Mutating a minibinder against N-formylglutamate amidohydrolase

The target is N-formylglutamate amidohydrolase from Sandarakinorhabdus, possibly a single domain of it: SGRARARLASLHAPWHDRISRILGAARATHGAALLIDCHSMPSPTGARPPQIVLGDCHGRSAHPDIVQAIEDHFRRAGWRVARNAPYAGGHTTHHHGQPASGIHAVQIEIDRTLYLDGHKLALHSGASKVRAVMTGLVQRLLADWPQLGAAPPWAEAAE

The starting binder has 65 residues: MRRRRYILLLFPFNADDDEAEREEFERIAESIRALARRLRASSSSGSSDVAIVILNKDGRFRFLS

The site centers on a target strand running from Ala32 to Ser40, with helices on either side. The binder's first strand pairs with it through backbone hydrogen bonds. The binder's first helix lies along target residues from Arg112 to Gln139, while its later strands reach the target helix carrying Trp15, Arg18 and Ile22.

All structures and outcomes here are computed, and none has been confirmed by experiment. Each variant is compared with the parent sequence, meaning the best design up to that point.

1. L10R+I32N ranks far worse, and no reliable bound arrangement is predicted. In the parent, binder Leu10 rests against target Leu35 and Asp37, and binder Ile32 against target Thr135 and Val138. A long, charged arginine may fit poorly at the strand pairing, or asparagine may be too polar beside Val138. This variant cannot separate the two.

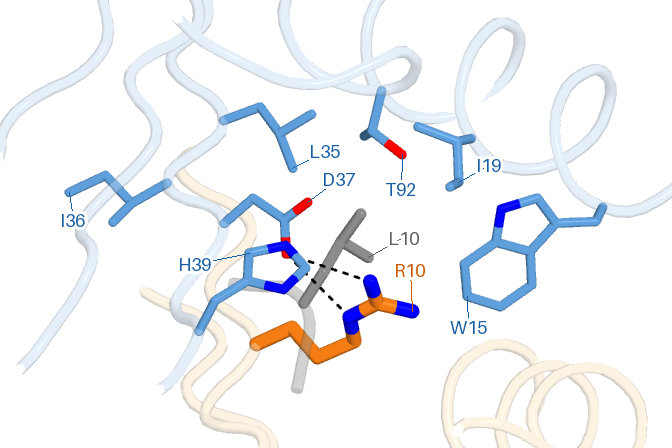
L10R near target Trp15, Leu35 and Asp37, with the old side chain in gray, the new one in orange and target residues in blue. Each close-up shows one of several predicted models, with close polar atoms joined by dashes; the text goes by what most predictions agree on, which may be fewer bonds.

2. The calculation strongly disfavors I28D, leaving the binder's placement uncertain. Binder Ile28 sits on the first helix and leans on target Arg131 and Met134. Aspartate might seem a natural partner for arginine, but it probably sacrifices nonpolar contact and puts a charge where water has limited access.

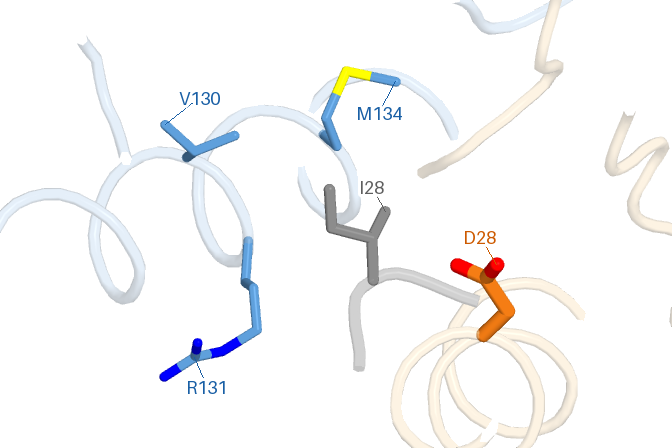
I28D beside target Val130, Arg131 and Met134.

3. R4V makes no real difference to the ranking. Binder Arg4, in the loop before the first strand, only grazes target Gly31 and Trp145. Valine settles against Trp145, and binder Leu10 picks up target Ile19, but these additions bring no clear benefit and the parent stays.

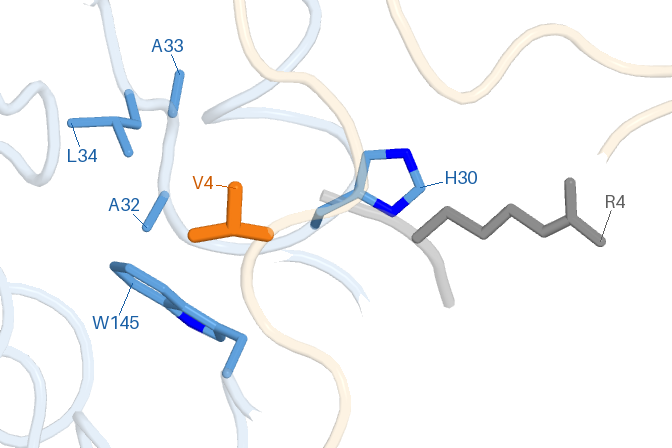
R4V with target His30, Leu34 and Trp145.

4. With R3P, the ranking again holds level. Binder Arg3 has only a glancing contact with target His30, whereas proline lies against target Pro146. Farther off, binder Glu21 gains contact with target Leu116. The end of this loop seems to contribute little, and the mutation is not kept.

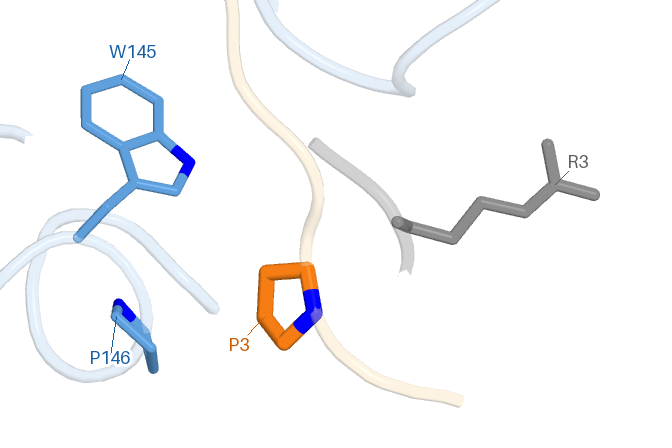
R3P next to target Trp145 and Pro146.

5. L9E ranks far below the parent, with no dependable model of the complex. Binder Leu9 projects from the paired strand toward target Ile36 and Val138. Both are hydrocarbon side chains, so a glutamate here would likely shed its surrounding water without finding a polar partner in return.

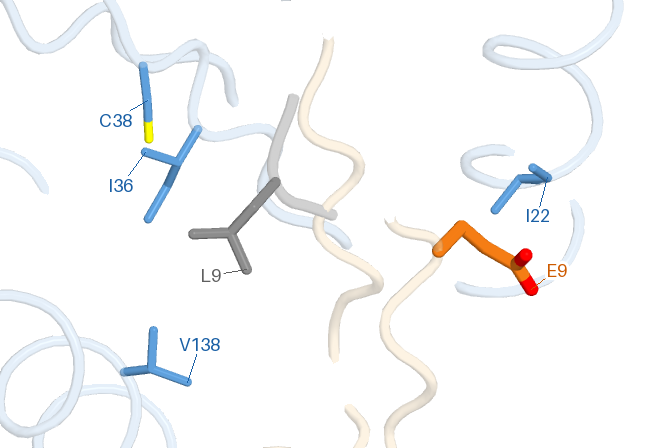
L9E among target Ile36, Cys38 and Val138.

6. L8M+I28F is heavily disfavored. On the binder's strand, Met8 keeps the backbone pairing and the contacts with target Leu23 and Leu35, but trades Ile19 for Ile22. On its helix, Phe28 keeps target Met134 and loses Arg131. The salt bridge from binder Glu21 to target Arg112 also disappears, as do contacts from binder Ile7 to target Ile36 and binder Glu24 to target Ala127. Both replacements are hydrophobic, which suggests a problem of shape, though either could be responsible.

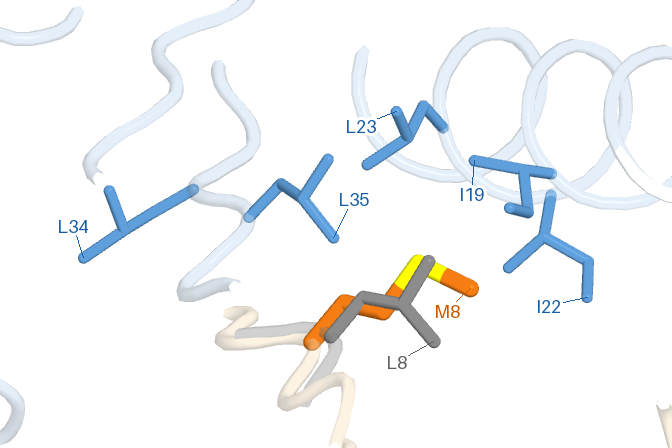
L8M with target Ile19, Ile22, Leu23 and Leu35.

7. I28Y also ranks far worse, and the prediction finds no convincing placement. Tyrosine brings a broad ring and a hydroxyl to the spot where binder Ile28 meets target Arg131 and Met134. Taken with the aspartate result, this suggests that the space suits a compact, nonpolar side chain.

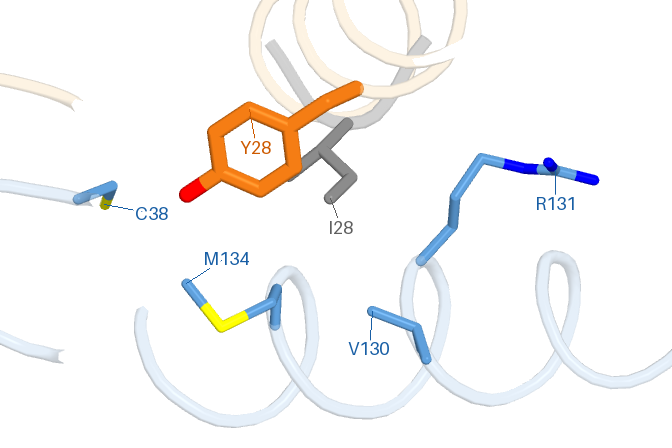
I28Y near target Val130, Arg131 and Met134.

8. E21D comes out about even with the parent, which is retained. Near the start of the binder's helix, aspartate reproduces glutamate's hydrogen bonds to target Ser40 and Tyr115 and its salt bridge with Arg112. Binder Phe25 also gains contact with target Cys38. This polar cluster can apparently reach the acid group at either side-chain length.

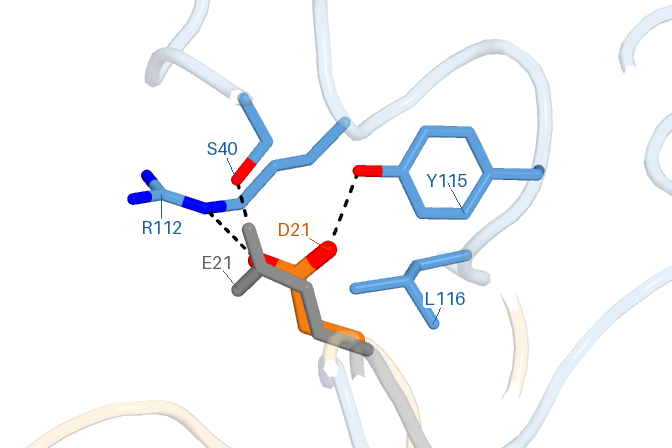
E21D with target Ser40, Arg112 and Tyr115.

9. The calculation weighs heavily against R27Y+I32V and gives no trustworthy bound structure. Binder Arg27 touches target Arg131 despite their like charges, so replacing it could have eased repulsion. Valine, meanwhile, is one carbon smaller than binder Ile32 and may fill the space by target Thr135 and Val138 less well. Without a structure or separate variants, the cause stays open.

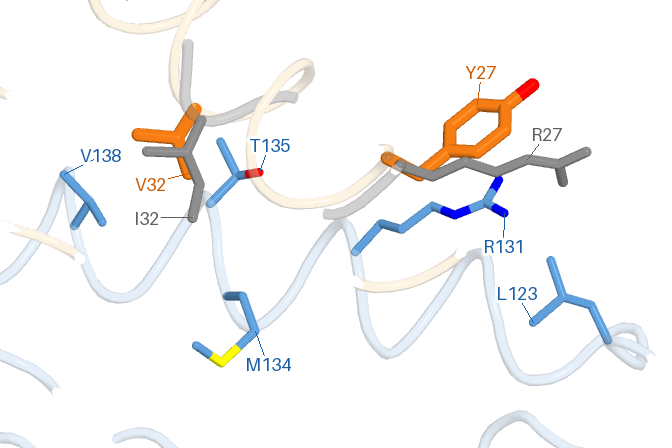
R27Y+I32V with target Leu123, Arg131, Thr135 and Val138.

10. F61M leaves the ranking essentially unchanged and is set aside. Binder Phe61, on the third strand, covers target Trp15 and Arg18. Methionine keeps both and also reaches Ile19, so a flexible hydrophobic chain appears to serve about as well as an aromatic ring.

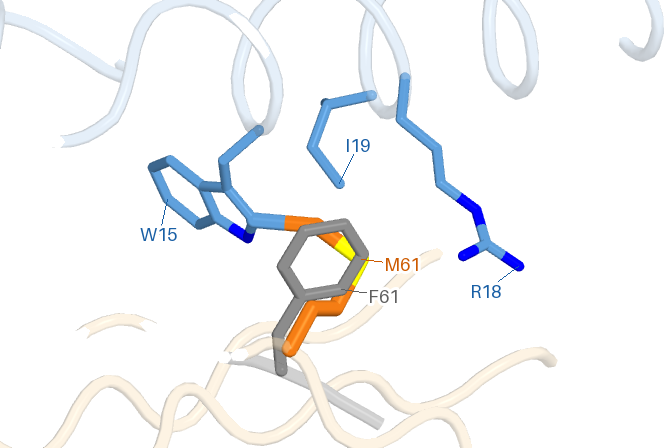
F61M against target Trp15, Arg18 and Ile19.

11. R3S is neither favored nor disfavored. Serine merely brushes target His30, just as binder Arg3 does. With arginine, proline and serine all performing alike, this loop position seems to have little say in the interface.

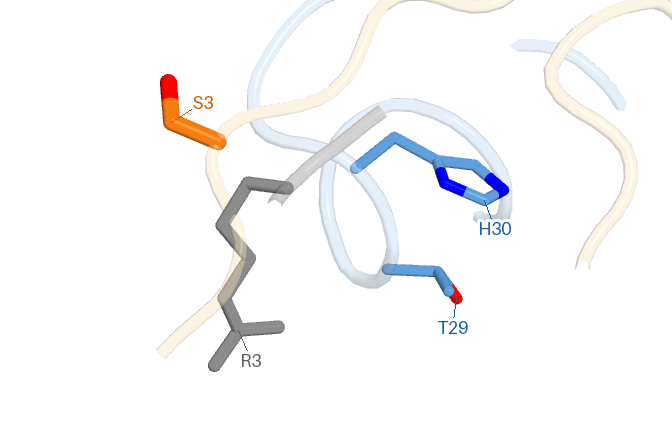
R3S near target Thr29 and His30.

12. For E23L, the calculation shows no clear preference, so the parent stands. Binder Glu23 on the helix already touches target Leu123, and leucine does the same without finding further partners. The spot may be too exposed for a more hydrophobic side chain to pay off.

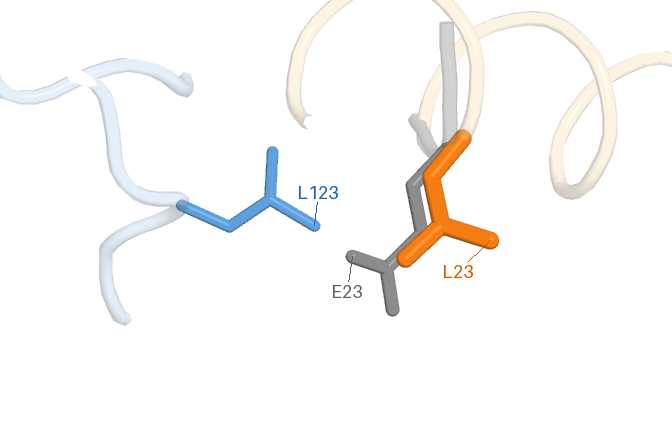
E23L beside target Leu123.

13. R5I ranks better and becomes the new parent sequence. Binder Arg5, just before the first strand, lies against target Trp145 and hydrogen bonds to its backbone. Isoleucine gives up that bond but keeps the Trp145 contact and adds target Ala32, Ala33 and Leu34. A branched hydrocarbon seems to suit this nonpolar corner, extending the close fit along the target's strand.

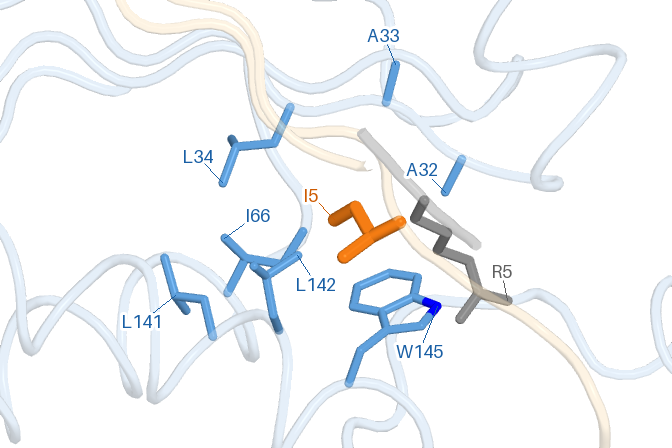
R5I among target Ala32, Ala33, Leu34 and Trp145.

14. L35V ranks worse than the new parent. Binder Leu35, farther along the helix, spans target Thr135, Val138 and Gln139. The shorter valine no longer reaches Val138, and binder Ser31 loses its hydrogen bond to Thr135. Added contacts from binder Ile32 to target Met134 and binder Leu55 to target Trp15 evidently do not compensate. Leucine's reach probably matters, as may its greater preference for helices.

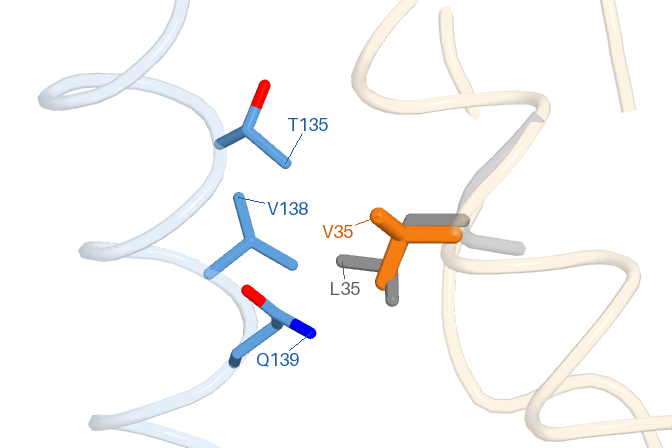
L35V facing target Thr135, Val138 and Gln139.

15. Y6F+L10N is favored by the calculation, and both mutations join R5I in the parent. Binder Phe6 keeps tyrosine's contacts with target Ile22, Ala26 and His30, losing Ala33. Binder Leu10, which in the outgoing parent simply touches target Trp15 and Asp37, gives way to an asparagine that hydrogen bonds to both. Backbone pairing survives at both positions, while binder Leu55 gains target Trp15 and binder Phe61 gains target Pro14. Satisfying the polar groups around position 10 is a plausible source of the gain, but removing the tyrosine hydroxyl could also contribute.

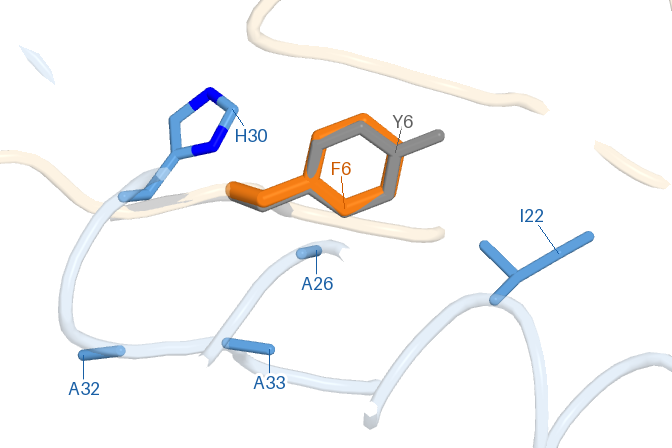
Y6F with target Ile22, Ala26, His30 and Ala33.

16. I5R+E30D falls far behind in the ranking. Back at binder position 5, arginine loses isoleucine's contacts with target Ala32, Ala33, Leu34 and Trp145, and only skims His30 and Leu142. Nearby hydrogen bonds go too, from binder Arg4 to target Trp145 and binder Phe6 to target Ala32. Binder position 30 has no consistent target contact as either acid. Given variant 13, the reversal at position 5 is the likelier cause, although aspartate could also weaken the helix.

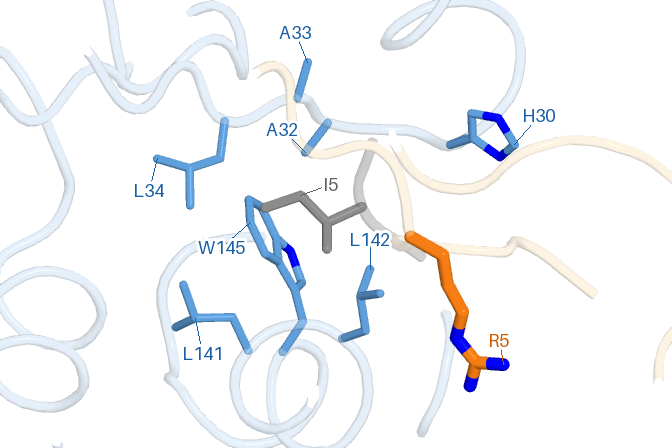
I5R near target His30, Ala32, Leu34 and Trp145.

17. L8F+S31G is strongly disfavored. Binder Phe8 touches the same target residues as leucine: Ile19, Ile22, Leu23 and Leu35. However, binder Ile5 slips off target Ala32 and Ala33, and binder Ile7 off target Leu141, hinting that the larger ring displaces the strand. Glycine at binder position 31 removes the hydrogen bond to target Thr135 and may loosen the helix. Either change could outweigh the hydrogen bond that binder Glu21 gains to target Tyr115.

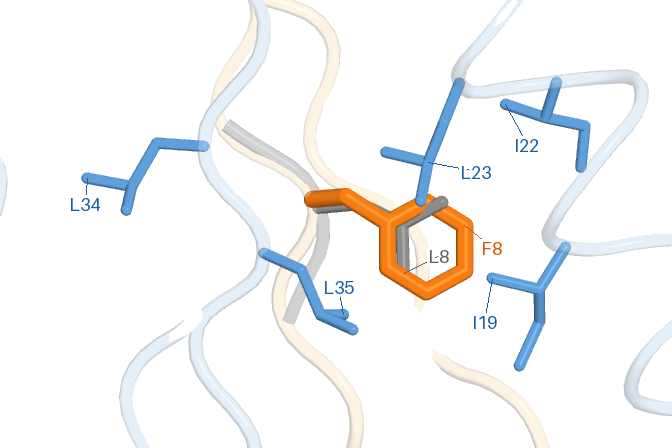
L8F among target Ile19, Ile22, Leu23 and Leu35.

18. E24D+L35M ranks much worse. Binder Asp24 keeps the salt bridge with target Arg131 and the contact with Leu123, but no longer lies against Tyr115, Ala127 or Arg131 as glutamate does. Binder Met35 holds target Val138 and Gln139 while losing Thr135. Binder Phe25 also leaves target Cys38, and binder Asp49 loses its hydrogen bond to target His30. Preserving charge and hydrophobicity appears insufficient here, though the loss cannot be assigned to one mutation.

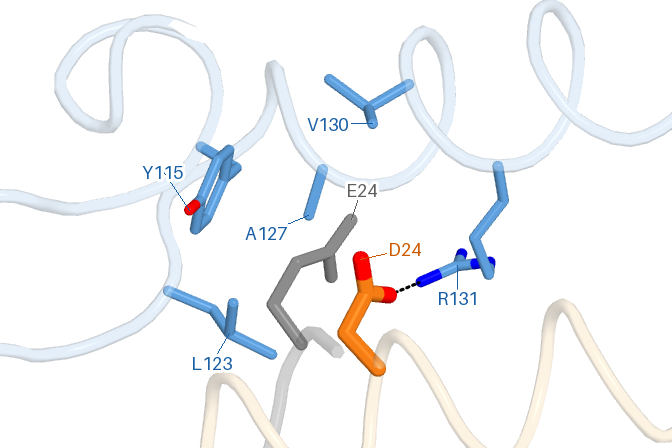
E24D with target Tyr115, Leu123, Ala127 and Arg131.

The best design overall is variant 15, carrying R5I+Y6F+L10N. It ranks far better than the start, and its interface is predicted with confidence: MRRRIFILLNFPFNADDDEAEREEFERIAESIRALARRLRASSSSGSSDVAIVILNKDGRFRFLS

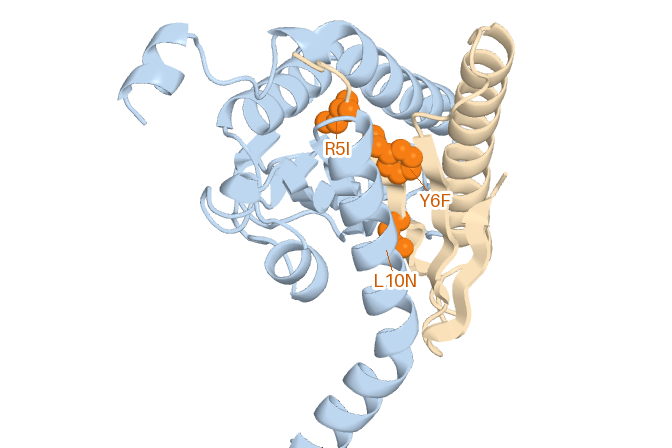
The final complex, with the target in pale blue, the binder in pale orange and side chains that differ from the start as orange spheres.

The predictions favor a binder that pairs with the target's strand and fills the nonpolar surfaces on both sides. Binder Ile5 fits the corner by target Leu34 and Trp145, Ile7 and Leu9 face target Ile36, and Leu8 meets target Ile19 and Leu23. The favored strand also combines a ring at position 6 with an asparagine at position 10 that bonds to target Trp15 and Asp37.

On the binder's helix, the predictions favor keeping Ile28, Ile32 and Leu35 against the target's surface from Arg131 to Gln139, with Ser31 bonding to target Thr135. Either acid works at position 21 beside target Arg112, while glutamate is the safer choice at position 24 beside target Arg131. Evidence for positions 8, 24, 31 and 32 comes only from paired mutations.

Binder positions 3, 4, 23 and 61 tolerate the replacements tried. What the predictions advise avoiding is an acid at position 9 or 28, a bulky ring at 28, a shorter side chain at 35, and a return to arginine at 5.